Mutating a minibinder against a RelE/StbE family toxin

The target is a type II toxin-antitoxin system mRNA interferase toxin of the RelE/StbE family, from Paracoccaceae.

Target sequence: MPSARPDWTDEARQDLAAIIAYIAADNPAAADAFLDRIIDRTDSLPHHPHAFRKGRLPGTREMVLHPHYILVYAPRADGILILRLLHSARNWP

Starting binder sequence: MDIIKEIVKNIIRALKKLLKELKKEAENGLKDPEKFKNLEIQFRTVLRFMMAFFPDYVDDELVKKLKKQLKEIEKMQ

Here is the predicted structure of the unmutated complex.
């Protein structure tokens, strides 16, 4: 039950790749730390699937990641599905 | 479908480019050890990212080859 790792859509993995590349271009150590944080926070998500705010899309939730990233996910009967990883939510619909 | 394969292809190209740069620095006697260190971190971060998030698109033989090449470069110091 708590051991199920989240699944990532192809689009979410593409989002993460772009962000890792963006950070690593200037600061490889910061990119490494961000990757650690993503893995840690998403691994904890099955333990608290409804802990974060309801997302704009029905059936989704949003987890704020430091500093300006939002992870959009859906709790499901078979675990967690990560849909998008988006920069800054200030003007996010 | 082809977008993920293109992303992985680009990641592999970046890893190979980082190995070339690391080898160049090691062959030049580590004139810039801070640059070598930063390139090592970048290579290890990008490799770890690829393995964690694209496991179905990269075979074990490629990963072993990339890791072996890094080990050989590190031995040049």
């Amino acid at each position: 039950m708590p051991s199920a790792r989240p699944d990532w859509t192809d689009e979410a993995r593409q989002d993460l790749a772009a962000i890792i590349a963006y950070i690593a271009a200037d600061n490889p150590a910061a990119a490494d730390a961000f990757l650690d944080r993503i893995i840690d926070r998403t691994d904890s998500l099955p333990h608290h699937p409804h802990a974060f705010r309801k997302g704009r899309l029905p059936g989704t939730r949003e987890m704020v990641l430091h500093p300006h990233y939002i992870l959009v996910y859906a709790p499901r009967a078979d675990g967690i599905l990560i849909l998008r990883l988006l920069h800054s939510a200030r003007n996010w619909p | 479908m082809d977008i993920i394969k293109e992303i992985v292809k680009n990641i592999i190209r970046a890893l190979k480019k980082l190995l070339k740069e690391l080898k160049k620095e090691a062959e030049n006697g580590l004139k810039d050890p801070e640059k070598f260190k930063n390139l090592e971190i970048q290579f290890r971060t990008v490799l770890r990212f690829m393995m964690a998030f694209f496991p179905d698109y990269v075979d074990d033989e490629l990963v072993k080859k990339l890791k072996k090449q890094l080990k050989e470069i590190e031995k040049m110091q």

All structures and outcomes here are computed predictions, not laboratory measurements.

Step 1. What happens when the binder's second helix takes the mutations T45K and F49I? Result: The variant is predicted to bind far worse than its parent, the starting design. In the parent, T45 rests on target A31 and D32 and hydrogen-bonds to D32, while F49 lies against target L16, A17, I20 and L35. The variant cannot be placed reliably, but lysine may be too long for its site, or isoleucine too small to cover that hydrophobic patch.

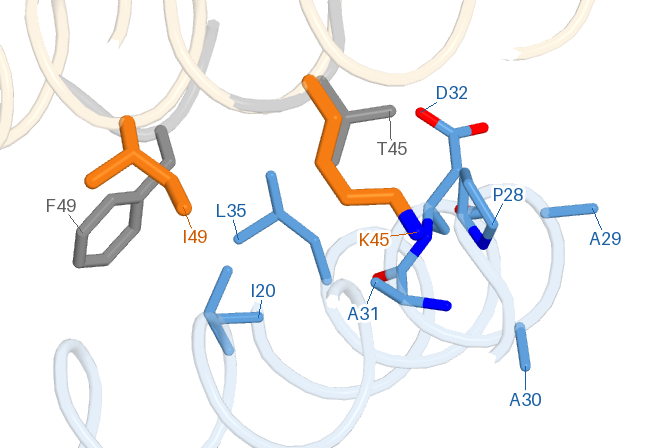
T45K and F49I laid onto the parent's pose near target I20, A31, D32 and L35, with old side chains gray, new ones orange and target residues blue. Each close-up shows one of several predicted models, with close polar atoms joined by dashes; the description keeps to bonds found in a majority of the models.

Step 2. How do I3Y and I4Y, in the binder's first helix, affect the interaction? Result: The modelled interaction gets much weaker. The parent's I3 touches target Q14, and its I4 touches target D10. The tyrosine variant has no dependable pose, so the idea that two bulky rings crowd this surface is only an inference.

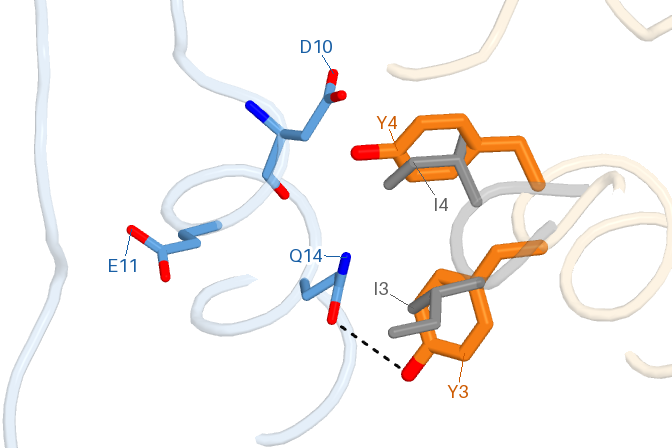
I3Y and I4Y beside target D10, E11 and Q14.

Step 3. What comes of pairing I4V with R48Y? Result: The pair is computed to be highly unfavorable. The parent's R48 forms salt bridges with target D32 and D36, hydrogen-bonds to the D32 backbone and lies against target L35. No clear binding arrangement emerges for the variant. Tyrosine has no positive charge to offer the aspartates, a likely cost, though valine also shortens the side chain facing target D10.

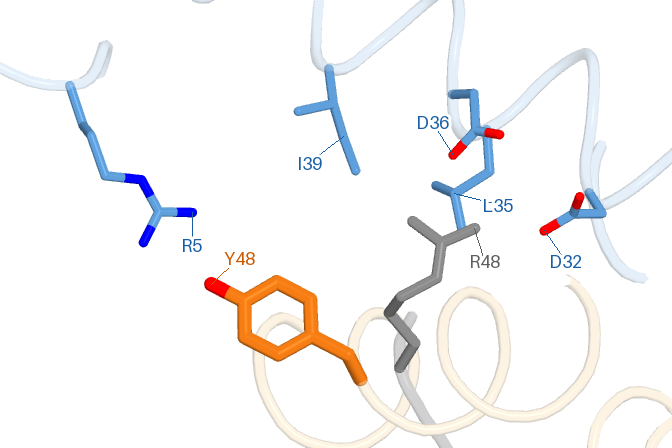
R48Y with target D32, L35, D36 and I39.

Step 4. How does the binder fare with R48W and F49G? Result: It comes out far behind in the prediction. Tryptophan cannot make arginine's salt bridges to target D32 and D36. Glycine removes the ring that covers target L16, A17, I20 and L35, and tends to destabilize a helix. Either could explain why the model finds no convincing pose.

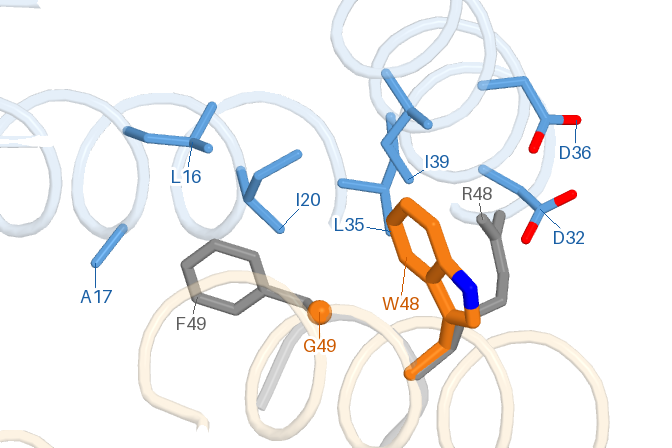
R48W and F49G superimposed on the parent's pose, with target L16, I20, D32, L35 and D36.

Step 5. What is the effect of I4R together with R48V? Result: These mutations are predicted to weaken binding sharply. Arginine at position 4 could in principle pair with target D10, but the variant's placement is too uncertain to show this. Valine at 48 is short and uncharged, so it presumably leaves target D32 and D36 without their partner.

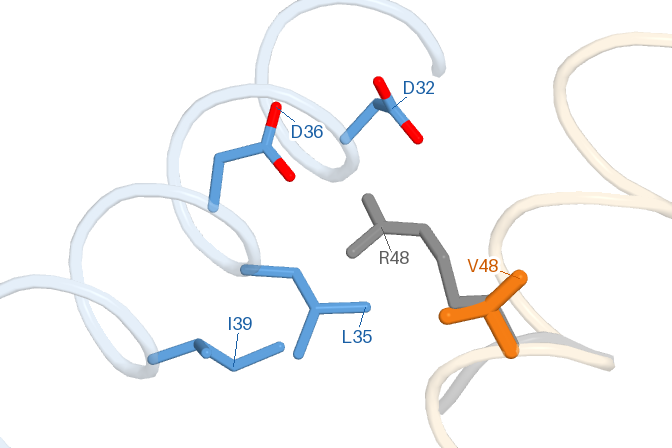
R48V overlaid on the parent's pose, facing target D32, L35 and D36.

Step 6. What do R48H and the binder loop mutation Y57E do? Result: The variant is predicted to bind much worse. The parent's Y57 only grazes target R13, and whether glutamate pairs with that arginine is unknown, because the complex is poorly defined. Histidine is shorter than arginine and mostly neutral, so lost salt bridges to target D32 and D36 are a plausible cause.

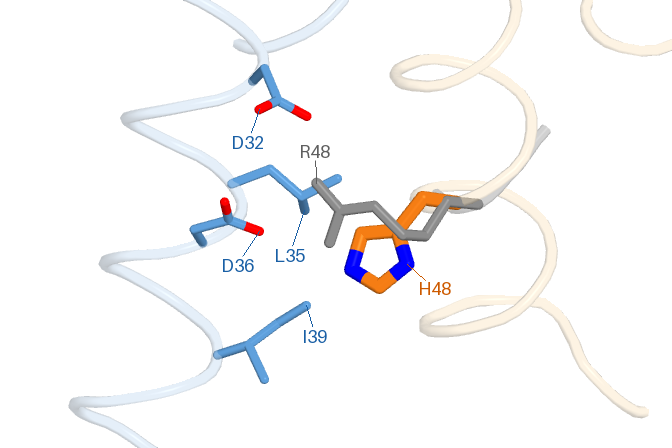
R48H near target D32, L35 and D36.

Step 7. Where do T45A and F54L leave the design? Result: It comes out behind in the prediction. Alanine gives up threonine's hydrogen bond to target D32 and offers less bulk to target A31. In the loop after the binder's second helix, leucine replaces a ring that lies against target R13. Both could loosen the fit, but there is no trustworthy pose to check.

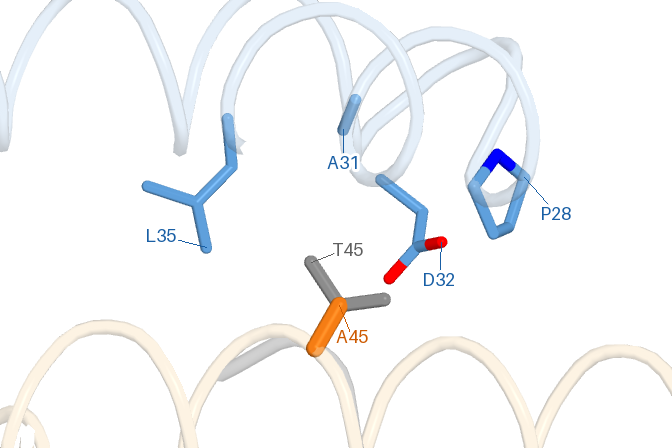
T45A set onto the parent's pose, with target P28, A31, D32 and L35.

Step 8. How does the interaction respond to F53Y and Y57H? Result: In the model, it gets far weaker. The parent's F53 nestles among target W8, L16, L35 and I39, and its backbone hydrogen-bonds to target R13. The variant's pose is unresolved, but tyrosine would bring a hydroxyl into a nonpolar pocket where it may lack room or a partner. Y57H alters only a slight contact with target R13.

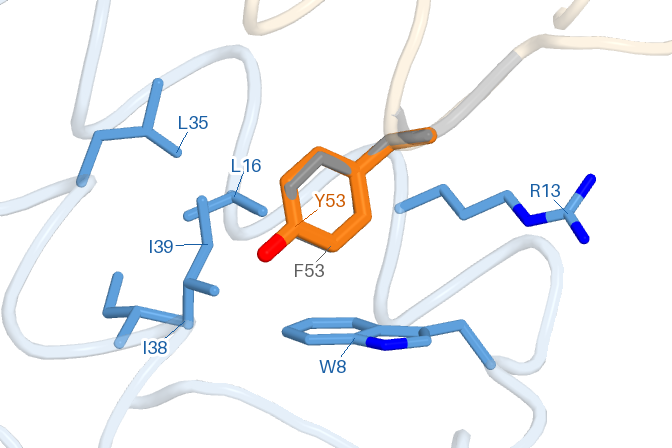
F53Y among target W8, L16, L35 and I39.

Step 9. What if F53Y is combined with I7F? Result: This combination is computed to be strongly unfavorable. Phenylalanine enlarges a first-helix side chain that touches target Q14, and again no reliable complex emerges. Two large losses with F53Y suggest that its pocket disfavors the hydroxyl, although neither step tests it alone.

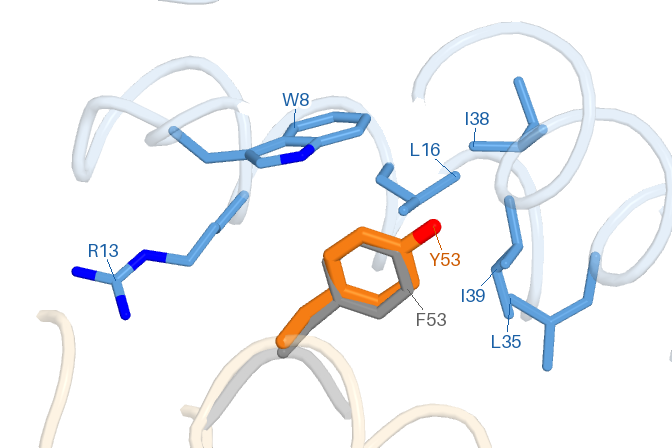
F53Y laid onto the parent's pose, surrounded by target W8, L16, L35 and I39.

Step 10. What follows from F49Y with F54S? Result: The pair is predicted to weaken binding greatly. Tyrosine adds a polar group to the ring facing target L16, A17, I20 and L35, while serine takes away the ring beside target R13. Burying a hydroxyl and losing packing are both plausible costs, though the variant's position on the target is uncertain.

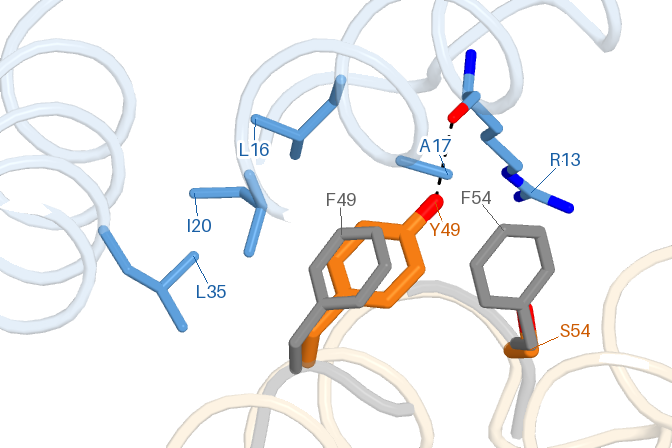
F49Y and F54S with target R13, L16, A17, I20 and L35.

Step 11. What happens with T45V and A52T, both in the binder's second helix? Result: The variant is predicted to bind better and becomes the parent. Valine keeps threonine's contacts with target A31 and D32 without the hydrogen bond, so that bond appears dispensable. It has nearly the same shape as threonine, and its extra methyl may suit the nonpolar surroundings. T52 brushes target R5 and I39, where A52 had no steady contact, and may share in the gain.

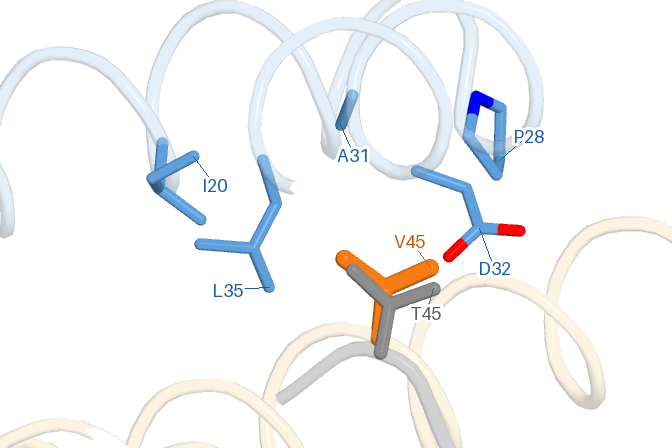
T45V near target I20, A31, D32 and L35.

Step 12. How do I4E and F53H compare with the parent? Result: They come out well behind in the prediction, by a large margin. Glutamate puts a negative charge near target D10, and histidine offers a smaller, polar ring to target W8, L16, L35 and I39. With no firm pose for the variant, charge repulsion and a poorly filled pocket both remain possible explanations.

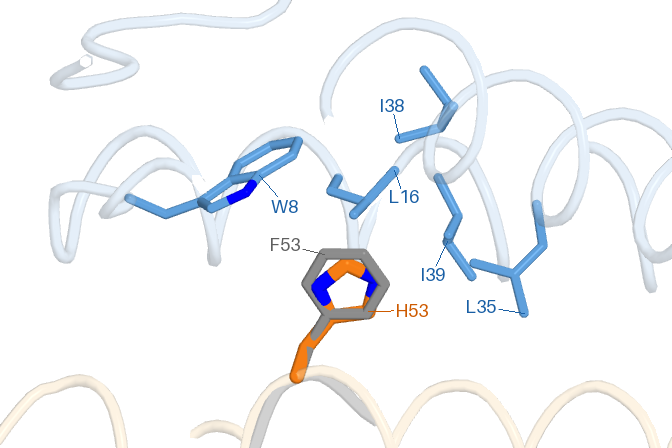
F53H superimposed on the parent's pose, with target W8, L16, L35 and I39.

Step 13. What do the neighboring second-helix mutations I41G and Q42E do? Result: The modelled interaction gets stronger, and both are carried into the new parent. I41 leaned on target P28, which G41 scarcely reaches. Position 42 shifts from target A24 and P28 to A24 and A25. Less bulk near the proline might let the helix settle, but no new salt bridge appears and the contacts do not clearly explain the gain.

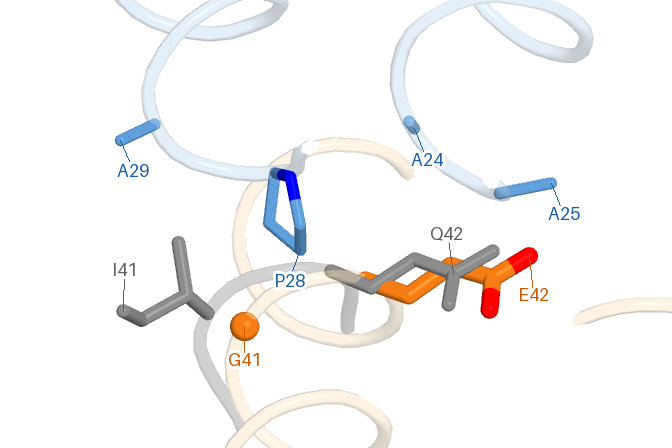
I41G and Q42E beside target A24, A25 and P28.

Step 14. What is the outcome of G41M with R48K? Result: The pair is computed to be unfavorable. M41 lies against target P28 and A29, and the binder's E42 also gains contact with P28. K48 keeps the salt bridges to target D32 and D36 and the contact with L35, but loses the hydrogen bond to the D32 backbone. Arginine's branched tip may therefore matter beyond its charge, or the added bulk at 41 may be unhelpful.

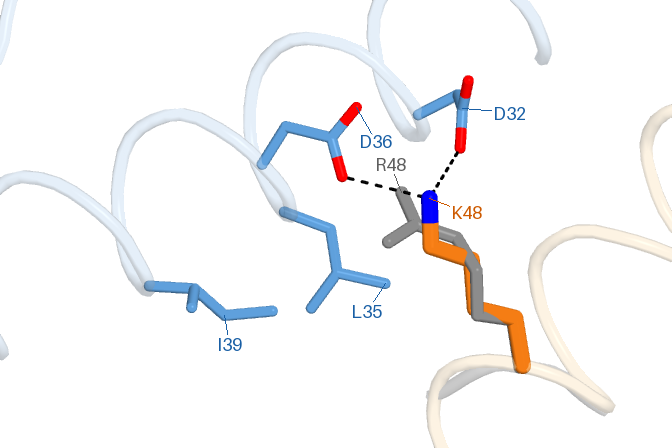
R48K facing target D32, L35 and D36.

Step 15. How does the design do with V45L and F49Y? Result: It is predicted to bind far worse, and the model cannot settle on a pose. Leucine reaches farther than valine and may crowd target A31 and D32. Tyrosine again brings a hydroxyl to the hydrophobic patch around target I20 and L35, so the loss cannot be assigned to either mutation alone.

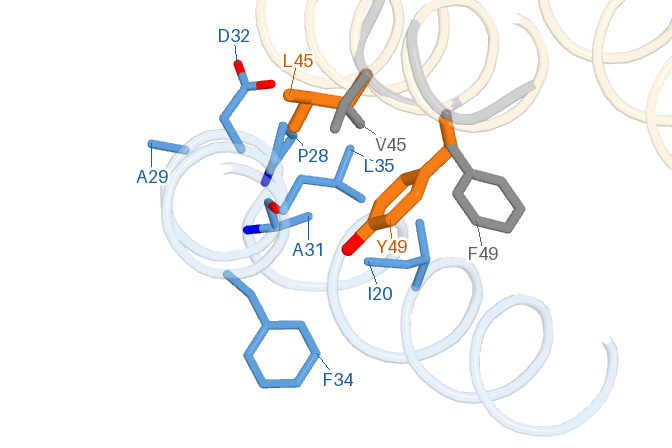
V45L and F49Y overlaid on the parent's pose, with target I20, A31, D32 and L35.

Step 16. What changes with E42V and V45F? Result: The modelled interaction gets much weaker. V42 trades target A24 and A25 for P28, while F45 keeps target A31 and D32 and adds I20 and L35. Elsewhere in the binder, R48 loses its hydrogen bond to the target D32 backbone and its contact with L35, and I4 loses a contact with target R13. The large ring may gain its contacts by pushing the binder out of place.

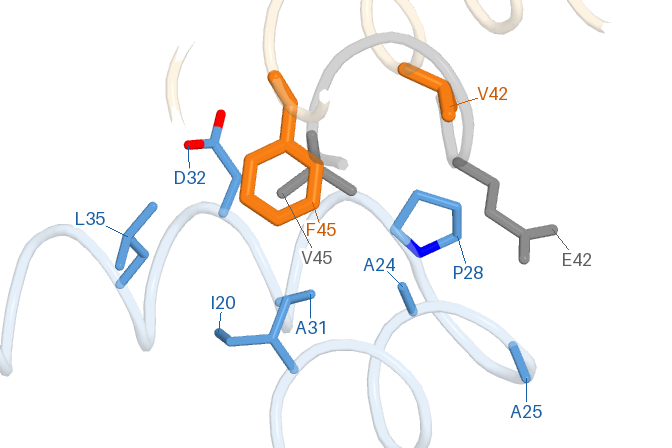
E42V and V45F with target I20, A24, A25, P28, A31, D32 and L35.

Step 17. What about E42Q paired with F53I? Result: The variant falls far behind in the prediction. Q42 keeps target A24 but loses A25, and the binder's N38 picks up target P28. I53 touches target R13 and L16 but does not reach W8, L35 or I39 as phenylalanine does. An underfilled pocket is the likelier cause, suggesting that hydrophobicity alone is not enough at 53.

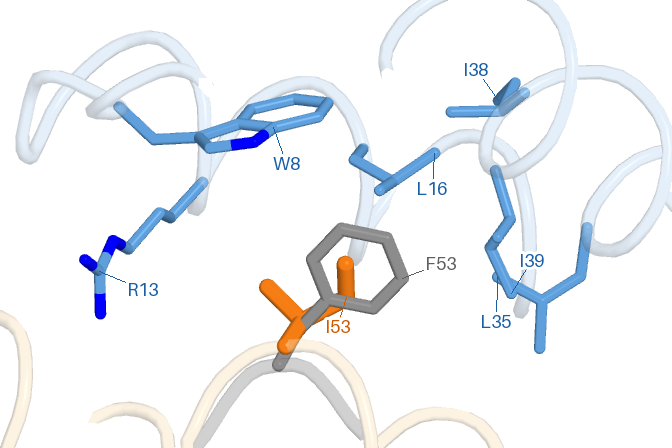
F53I with target W8, R13, L16, L35 and I39.

Step 18. How does I4F perform alongside R48K? Result: Together they are predicted to weaken binding severely, leaving no well-defined complex. The parent's I4 sits against target D10 and R13, where a ring may fit poorly. R48K gives a smaller loss with a different partner in step 14, which hints that I4F adds a cost of its own.

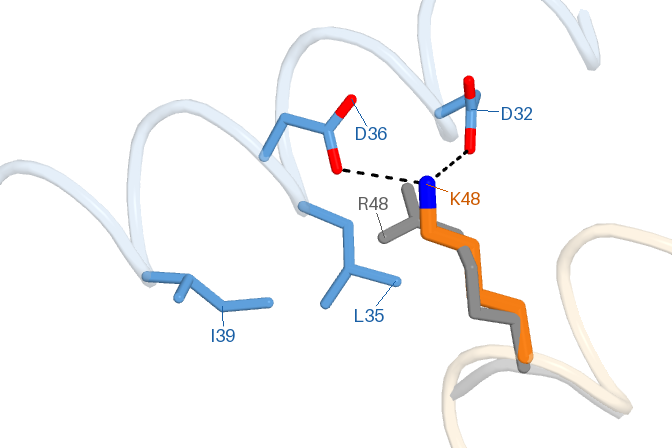
R48K near target D32, L35, D36 and I39.

Step 19. What do I3L and I4L bring to the binder's first helix? Result: They are predicted to strengthen binding, and both are kept. The parent's I3 only skims target D10 and Q14, whereas L3 rests against both. L4 keeps the contacts with target D10 and R13. Leucine is the same size as isoleucine but branches farther out and favors helices, so better fit or a steadier helix could explain the gain.

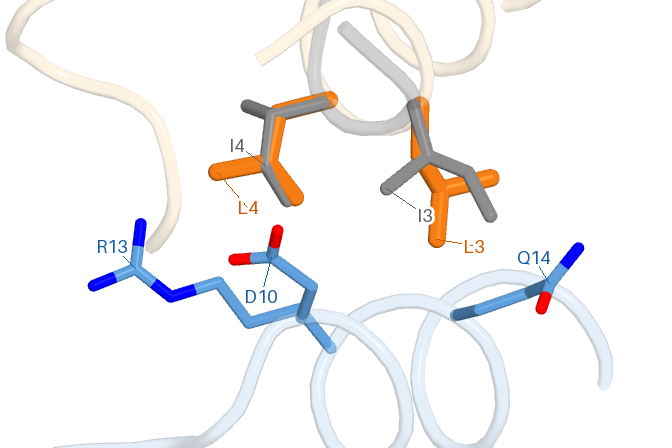
I3L and I4L beside target D10, R13 and Q14.

The best design overall comes from step 19 and carries I3L, I4L, I41G, Q42E, T45V and A52T. It is predicted to bind far better than the starting design, and its interface is modelled with confidence.

Final binder sequence: MDLLKEIVKNIIRALKKLLKELKKEAENGLKDPEKFKNLEGEFRVVLRFMMTFFPDYVDDELVKKLKKQLKEIEKMQ

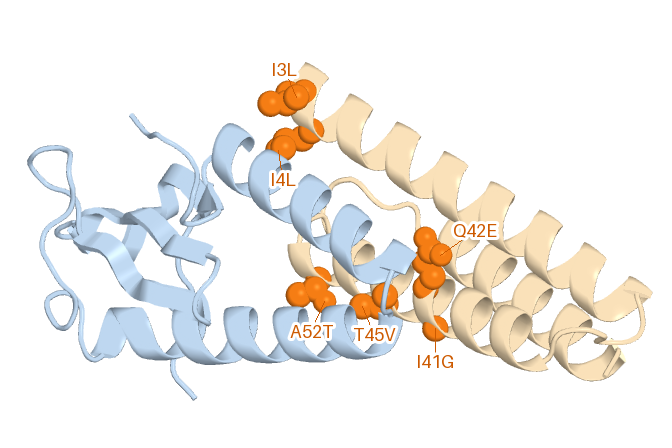
The whole final complex, with the target pale blue, the binder pale orange and side chains that differ from the start shown as orange spheres.

What does this target want from a binder? Every step changes two positions, so each preference is an inference. The predictions favor a core of two phenylalanines and an arginine. Binder F49 covers target L16, A17, I20 and L35, and binder F53 fills the pocket formed by target W8, L16, L35 and I39. Binder R48 pairs with target D32 and D36 and also reaches the D32 backbone. Every variant altering one of these three is predicted to bind worse, even with tyrosine for phenylalanine or lysine for arginine.

Around that core, the predictions favor a compact, branched side chain at binder position 45, with valine against target A31 and D32. They favor medium aliphatic residues, L3, L4 and I7, along target D10, R13 and Q14, and retaining binder F54 beside target R13. Binder G41 with E42 is favored near target A24, A25 and P28, for less certain reasons, and T52 accompanies V45 with only slight contacts.

The predictions argue against polar or smaller side chains at binder positions 49 and 53, any tested replacement for R48, long or bulky residues at 45, rings at 3, 4 and 7, and charges at 4. They also argue against adding bulk just to touch more of the target, since new contacts can come at the expense of existing ones.